A helical minibinder against a cupin domain protein

The target was a cupin domain protein from Pseudomonadota. Its site combined strands and loops into a largely nonpolar surface, edged with acidic residues and exposed backbone.

Target sequence: MSMMKVLALLGALTPAAALAHDAAGHGGAAPLPVVSDVMTKALKDYPGKEITLISVDYPPGTVEPIHHHDAHAVVYVLQGTIVMGVKGGKEQTLKAGDTFYEGPDDIHTVGRNASQTEPAKFVVFILKDAKKPLVMTGP

The starting binder had 69 residues in three helices: MLTEKEKRTIKLNVQVQGMYLRKYLKSDEEFEEFLDFAEKFLYKKGVVKDYFAVLKEAFEEFKELKAKQ

A model of the two together, with the target as the first chain:
């Protein structure tokens, strides 16, 4: 049974409300990552390229879906503990001061807050084509 | 009127939080269409405190538009 059919059978729930419940896994609002743009700089000597620094807040229990980036990304942890991993690599548990790299050929299979009770925060330095989206899904 | 930084922050959160809605769409192509729709939807709303609540609203409107096509 498709997910849309299940949502229709639940009646009063909208698909978006049911989706948030599924993401959270326990009937509450989903603990979703929140992103802030810290800075973005076009690289004039590399036309079409930009660097971006973002900050990411992982509420307790955050789990990211599988995704990838057509980009070079370096994570630097500021607070709390996160778990990161790419397809074919080992999961890494990262604390404040730790780093993680993912590149344009990596599939980001693991991205979560290690804690169900404590928030985590990290920054990401990103080098990509200015026109490319931050995240991509699919094959 | 949104600043460039506010527009980038909206775009980032649409992409990151929008991933949680990918599984409810038919294809990567439809997902990309939704993200573009949602970005414009949020630009009209301005700066928000709960991106996902607004994304869910955008998702319902997007589905209604697709159903009419």

On the target, the site took in strand residues V34 to V38, T40 and I54, and loop residues including L32, P33, V63, P65, H67 and P133 to T137. The binder's first helix lay across it, while the third met the target's N-terminal stretch. Nothing was measured here: every structure and outcome was a computed prediction. Each mutant was built on the current lead and compared with it, beginning with the starting design.

Replacing K with A at position 5 and M with E at position 19 sharply reduced predicted affinity. Binder K5 had rested against target D37, and binder M19 against target P65, H67 and V135. The mutant had no reliable pose, but shortening the lysine and putting a charge on a mostly nonpolar patch were both plausible costs.

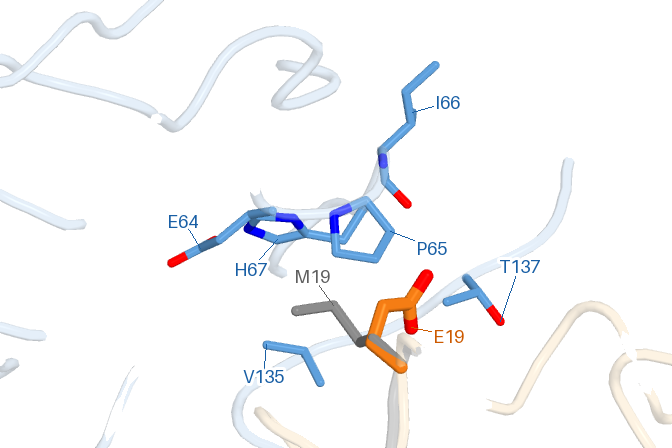
M to E at binder position 19, laid onto the earlier pose near target P65, H67 and V135, with the old side chain gray, the new one orange and target residues blue. Each close-up shows one of several predicted models, with close polar atoms joined by dashes; the description keeps to bonds found in a majority of the models.

In silico, Y to F at position 24 with F to Y at position 59 left affinity about the same. Binder F24 lost the hydrogen bond to target D22 but kept target L19 and reached P15, while binder Y59 moved from target P15 to L19. These aromatic contacts seemed interchangeable, and the starting design stayed the current lead.

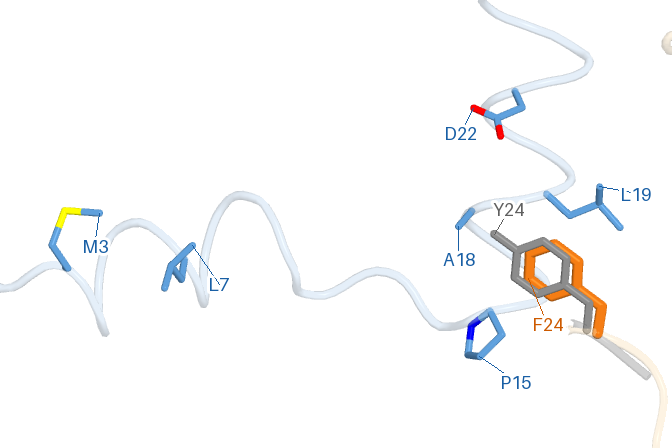
Y to F at binder position 24, with target P15, L19 and D22.

With M to F at position 19 and F to L at position 52, the binder's hold was expected to loosen greatly. No dependable pose emerged. A rigid ring may have fitted poorly where methionine had followed target P65, H67 and V135, although the binder's ring against target A20 and L32 had gone too.

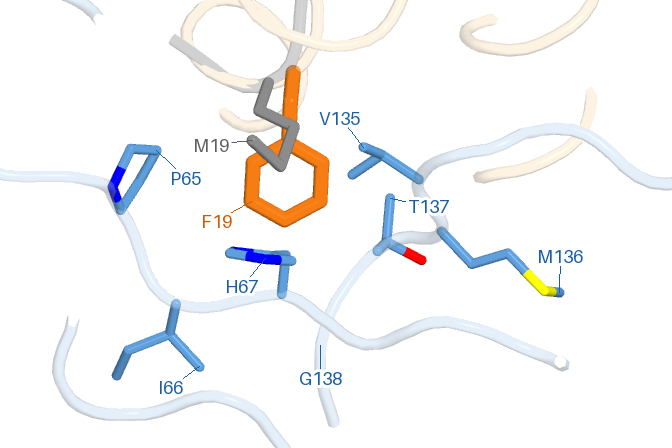
M to F at binder position 19, with target P65, H67 and V135.

The pairing of M to N at position 19 and K to M at position 23 also cut predicted affinity severely, leaving the pose uncertain. Binder K23 had only grazed target D22, so the likelier cause was the short, polar asparagine standing in for methionine's nonpolar reach.

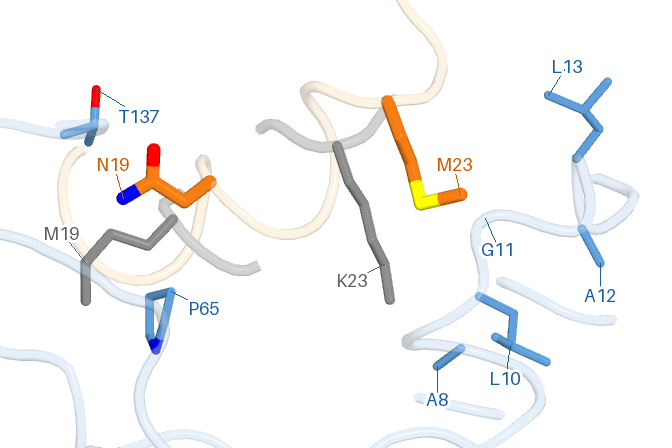
M to N at binder position 19 and K to M at position 23, with target L10, L13, P65 and T137.

F to H at position 31 and F to H at position 52 raised computed affinity. Binder H31 only brushed target T137, where phenylalanine had sat more closely. Binder H52 kept target L32 and exchanged A20 for L19, which binder Y24 released. Smaller, more polar rings may have suited these edges, but the contacts did not explain the gain. Both replacements were carried forward in the current lead.

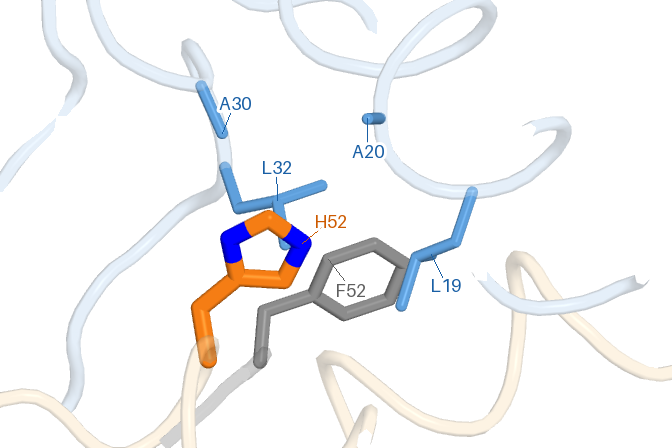
F to H at binder position 52, with target L19, A20 and L32.

Given Q to M at position 17 and Y to F at position 24, the modelled hold weakened greatly. Binder M17 still touched target L32, but its side chain could not repeat glutamine's hydrogen bond to the P33 backbone, and binder F24 lost target D22. The pose moved, and although binder H52 picked up the P33 bond, binder V16 left target V35. Since F24 had been tolerated in an earlier pairing, position 17 was the stronger suspect.

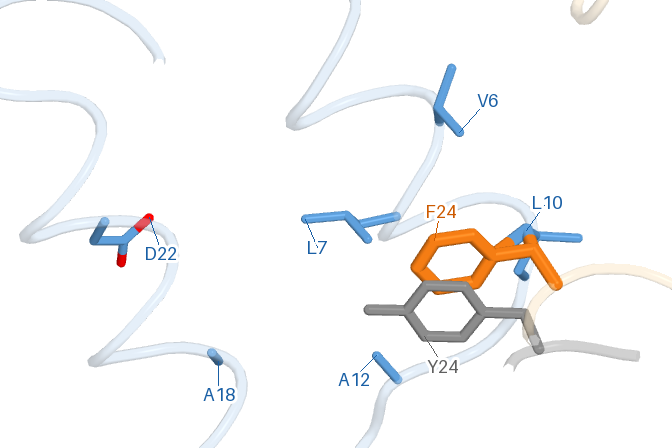
Y to F at binder position 24, with target L10, A12, A18 and D22.

Replacing K with Q at position 5 and K with I at position 56 markedly reduced predicted affinity. Binder Q5 kept the hydrogen bond to the target's V38 backbone and added one to that of D37, but had no charge to complement the aspartate. Binder I56 gave up lysine's contact with target L19. Elsewhere, binder Q15 lost target P133, and binder Y20 lost target P33 and its bond to V63, suggesting poorer seating along the helix.

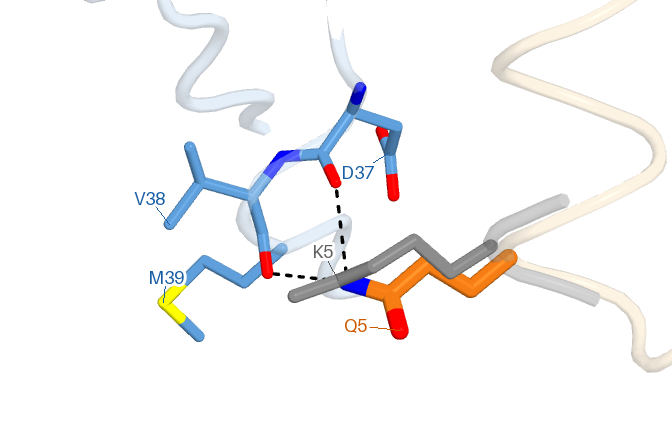
K to Q at binder position 5, with the old binder laid onto the new pose beside target D37 and V38.

In the model, M to E at position 19 with Y to K at position 43 lowered affinity steeply. Binder E19 abandoned target P65 and H67, lying along V135 to T137 and hydrogen bonding to T137. Despite further new contacts from binder V16 and Y20, binder Q15 lost target P133 and L134, and binder R8 lost its packing against T40. Position 43 made no lasting target contact in either form, so the likely lesson was that polar bonds could not replace methionine's bridge between loops.

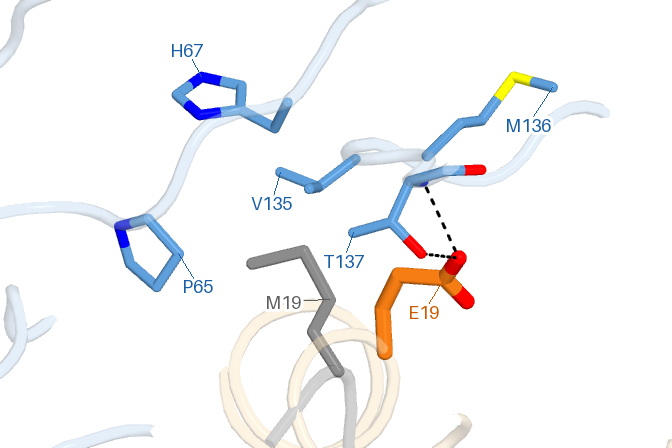
M to E at binder position 19, with target P65, H67, V135 and T137.

With M to Y at position 19 and F to Y at position 59, the predicted hold was far looser, and the binder could not be placed reliably. Tyrosine at 59, where the binder had met target P15, had been tolerated in an earlier pairing. That pointed toward a poor fit for the ring among target P65, H67 and V135.

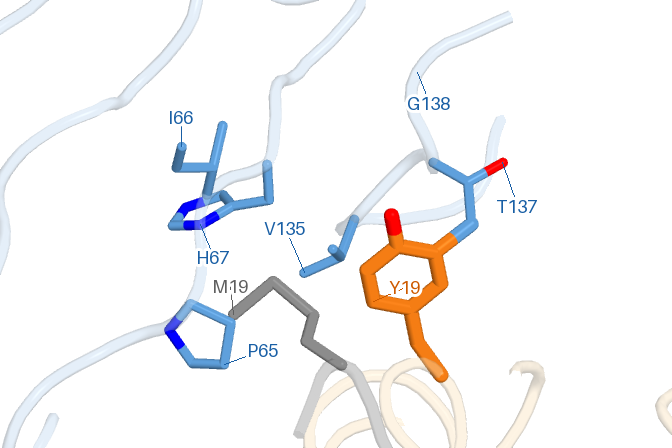
M to Y at binder position 19, with target P65, H67 and V135.

The combination of M to I at position 19 and L to I at position 21 greatly reduced predicted affinity and gave no trustworthy pose. Both side chains stayed hydrophobic, so shape may have mattered. Isoleucine branches near the backbone and is shorter than methionine, and binder L21's contact with target L19 could also have suffered.

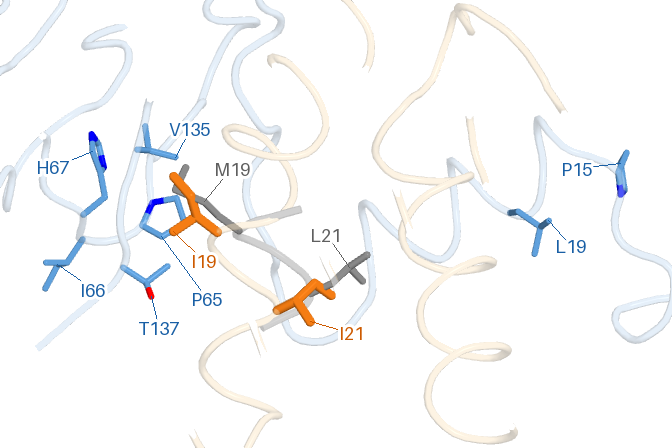
M to I at binder position 19 and L to I at position 21, with target L19, P65, H67 and V135.

Y to K at position 20 with L to S at position 21 lowered computed affinity drastically, and no pose was convincing. Binder Y20 had spread across target L32, P33, V63 and P65 while hydrogen bonding to the V63 backbone. Lysine lacked that broad face, and serine offered target L19 little nonpolar surface, so either could have contributed.

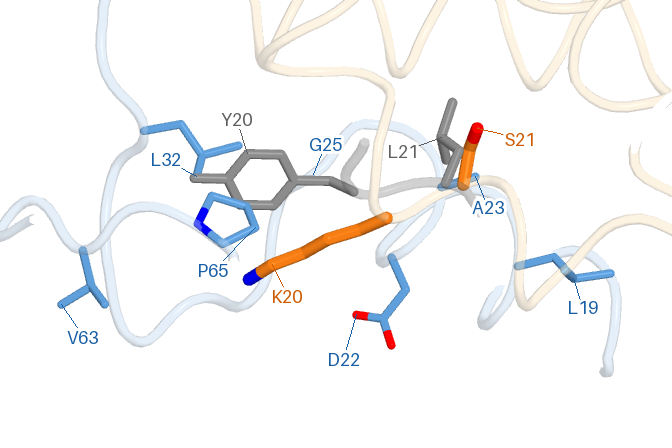
Y to K at binder position 20 and L to S at position 21, with target L19, L32, V63 and P65.

Once R to S at position 8 and M to I at position 19 were present, the hold was expected to slacken greatly. The pose was unresolved. Serine could not reproduce binder R8's salt bridge to target D37 and was probably too short to reach T40, while isoleucine again displaced the methionine. The effects could not be separated.

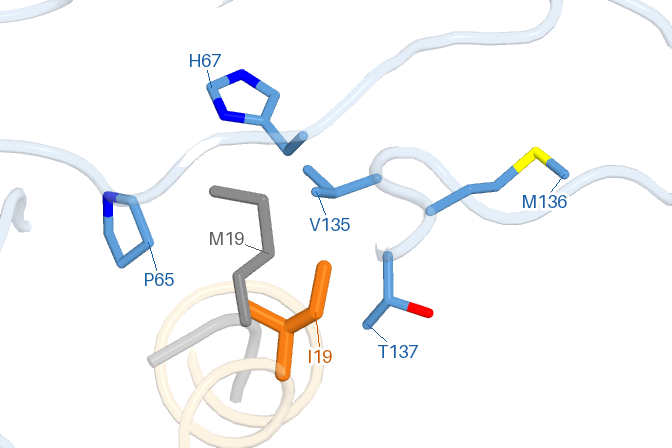
M to I at binder position 19, with target P65, H67, V135 and T137.

Replacing Q with S at position 17 and R with Y at position 22 strongly reduced predicted affinity. Binder Y22 lay against target T137 as arginine had, but binder S17 reached neither target L32 nor the P33 backbone. The binder moved and its V16 left target V35, suggesting that glutamine had helped fix the helix in place.

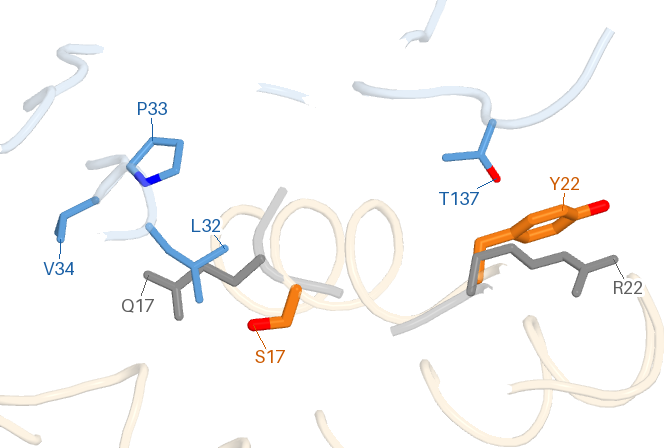
Q to S at binder position 17 and R to Y at position 22, with target L32, P33 and T137.

In silico, Q to V at position 17 with K to W at position 56 lowered affinity, though less drastically. Binder V17 scarcely met target L32 and lost the P33 hydrogen bond, which passed to binder H52. In the altered pose, binder Q15 lost target P133 and L134, and binder V16 again left target V35. Binder W56 traded target L19 for H21 and H26, which may have softened the loss.

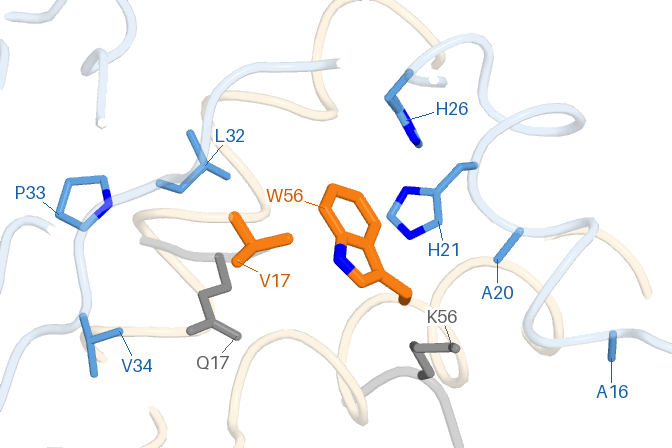
K to W at binder position 56 and Q to V at position 17, with target H21, H26, L32 and P33.

With L to R at position 12 and Q to W at position 15, the modelled hold loosened severely and no credible pose remained. Binder L12 had sat against target V35, D37 and L134, and binder Q15 had touched target P133 and bonded to the L134 backbone. Both replacements added bulk, which may have crowded this region.

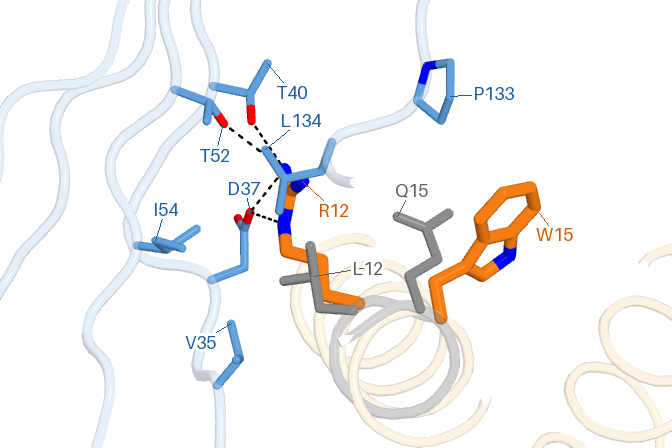
L to R at binder position 12 and Q to W at position 15, with target V35, D37, P133 and L134.

The pairing of V to I at position 16 and F to M at position 59 sharply reduced predicted affinity, leaving no dependable pose. Binder V16 had nestled against target P33 and V35, where there may have been no room for another methyl group. Losing the binder's ring against target P15 was an alternative explanation.

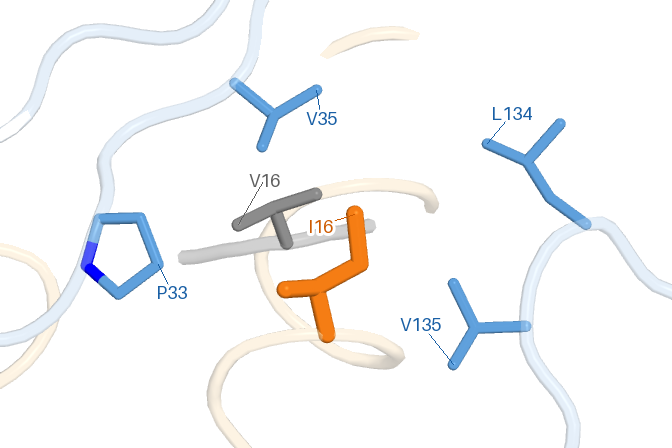
V to I at binder position 16, with target P33, V35 and L134.

T to N at position 9 with L to N at position 12 raised computed affinity. Binder N9 preserved the hydrogen bond to the target's D37 backbone, while binder N12 kept target L134 and released V35 and D37. Binder R8 now also hydrogen bonded to target T40. Compact amides may have suited the exposed strand edge, though the contacts did not clearly account for the gain. Both replacements entered the current lead.

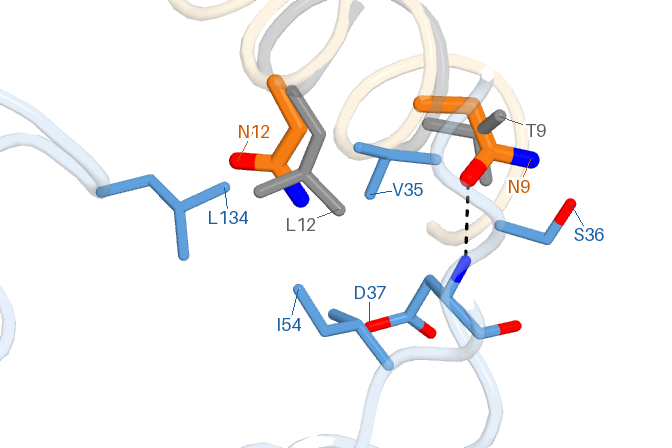
L to N at binder position 12 and T to N at position 9, with target V35, D37 and L134.

Given R to S at position 8 and N to Y at position 9, the hold was predicted to weaken greatly, and the pose was indeterminate. Serine removed the charge that had paired with target D37, and tyrosine was probably too large to take over asparagine's close approach to the backbone.

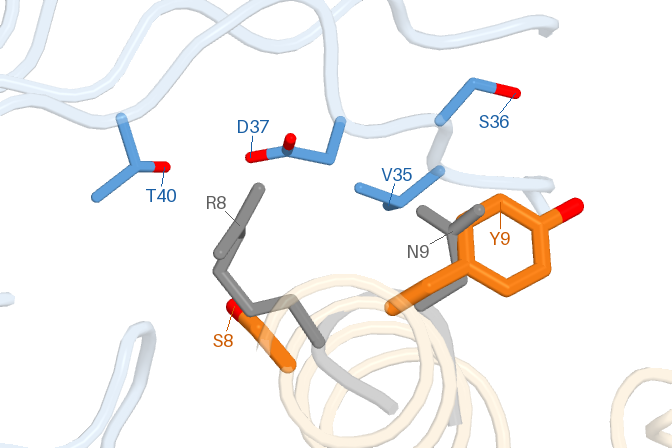
N to Y at binder position 9 and R to S at position 8, laid onto the earlier pose near target D37 and T40.

Replacing R with L at position 8 and N with A at position 9 reduced predicted affinity by a wide margin. Binder L8 still touched target D37 but lost the salt bridge and T40, and binder A9 made no lasting contact. The pose changed and binder K5 lost target D37 and V38, suggesting that these polar contacts had anchored the helix together.

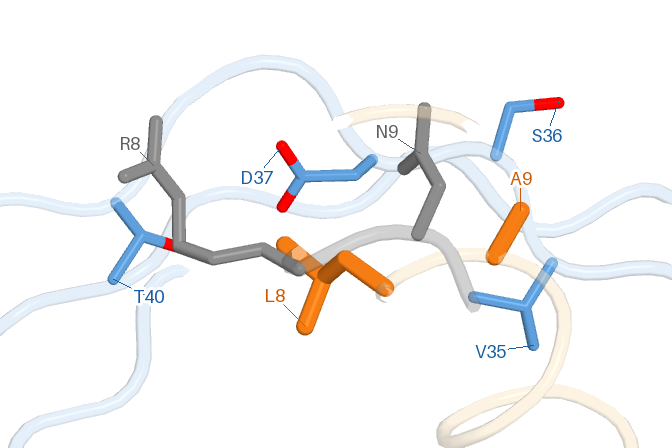
R to L at binder position 8 and N to A at position 9, with target D37 and T40.

The best design therefore carried N9, N12, H31 and H52. It had a confidently modelled interface and was predicted to bind far better than the start.

Final sequence: MLTEKEKRNIKNNVQVQGMYLRKYLKSDEEHEEFLDFAEKFLYKKGVVKDYHAVLKEAFEEFKELKAKQ

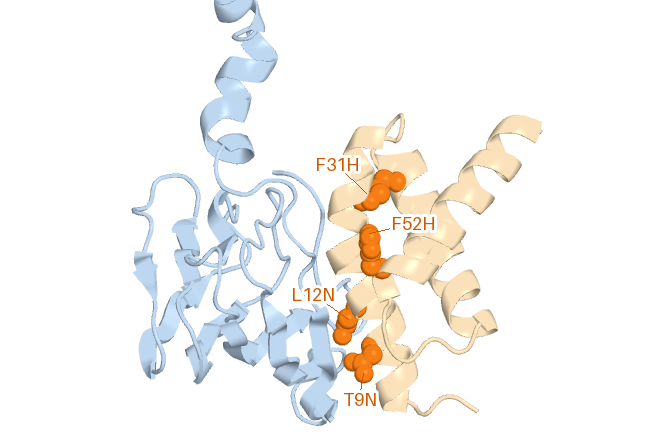
The final complex, with the target pale blue, the binder pale orange and side chains that differ from the start as orange spheres.

Because replacements came in pairs, single-position preferences remained inferences. The predictions favored a first helix anchored by polar side chains: binder K5 and R8 as positive charges beside target D37, and N9, N13, Q15 and Q17 hydrogen bonding to the target backbone at D37, V35, L134 and P33, respectively. Alongside these, they favored a small V16 against target P33 and V35, a flexible, unbranched M19 bridging target P65 and H67 to V135 and T137, and an aromatic Y20 covering target L32, P33 and P65 while bonding to V63. Modest polar side chains suited binder positions 12, 31 and 52, and positions 24 and 59 tolerated a joint exchange of aromatics. The predictions argued against removing the charges near target D37, losing the amide at binder position 17, adding bulk at 9, 12, 15 or 16, and putting a charged, short polar, branched or aromatic residue at 19.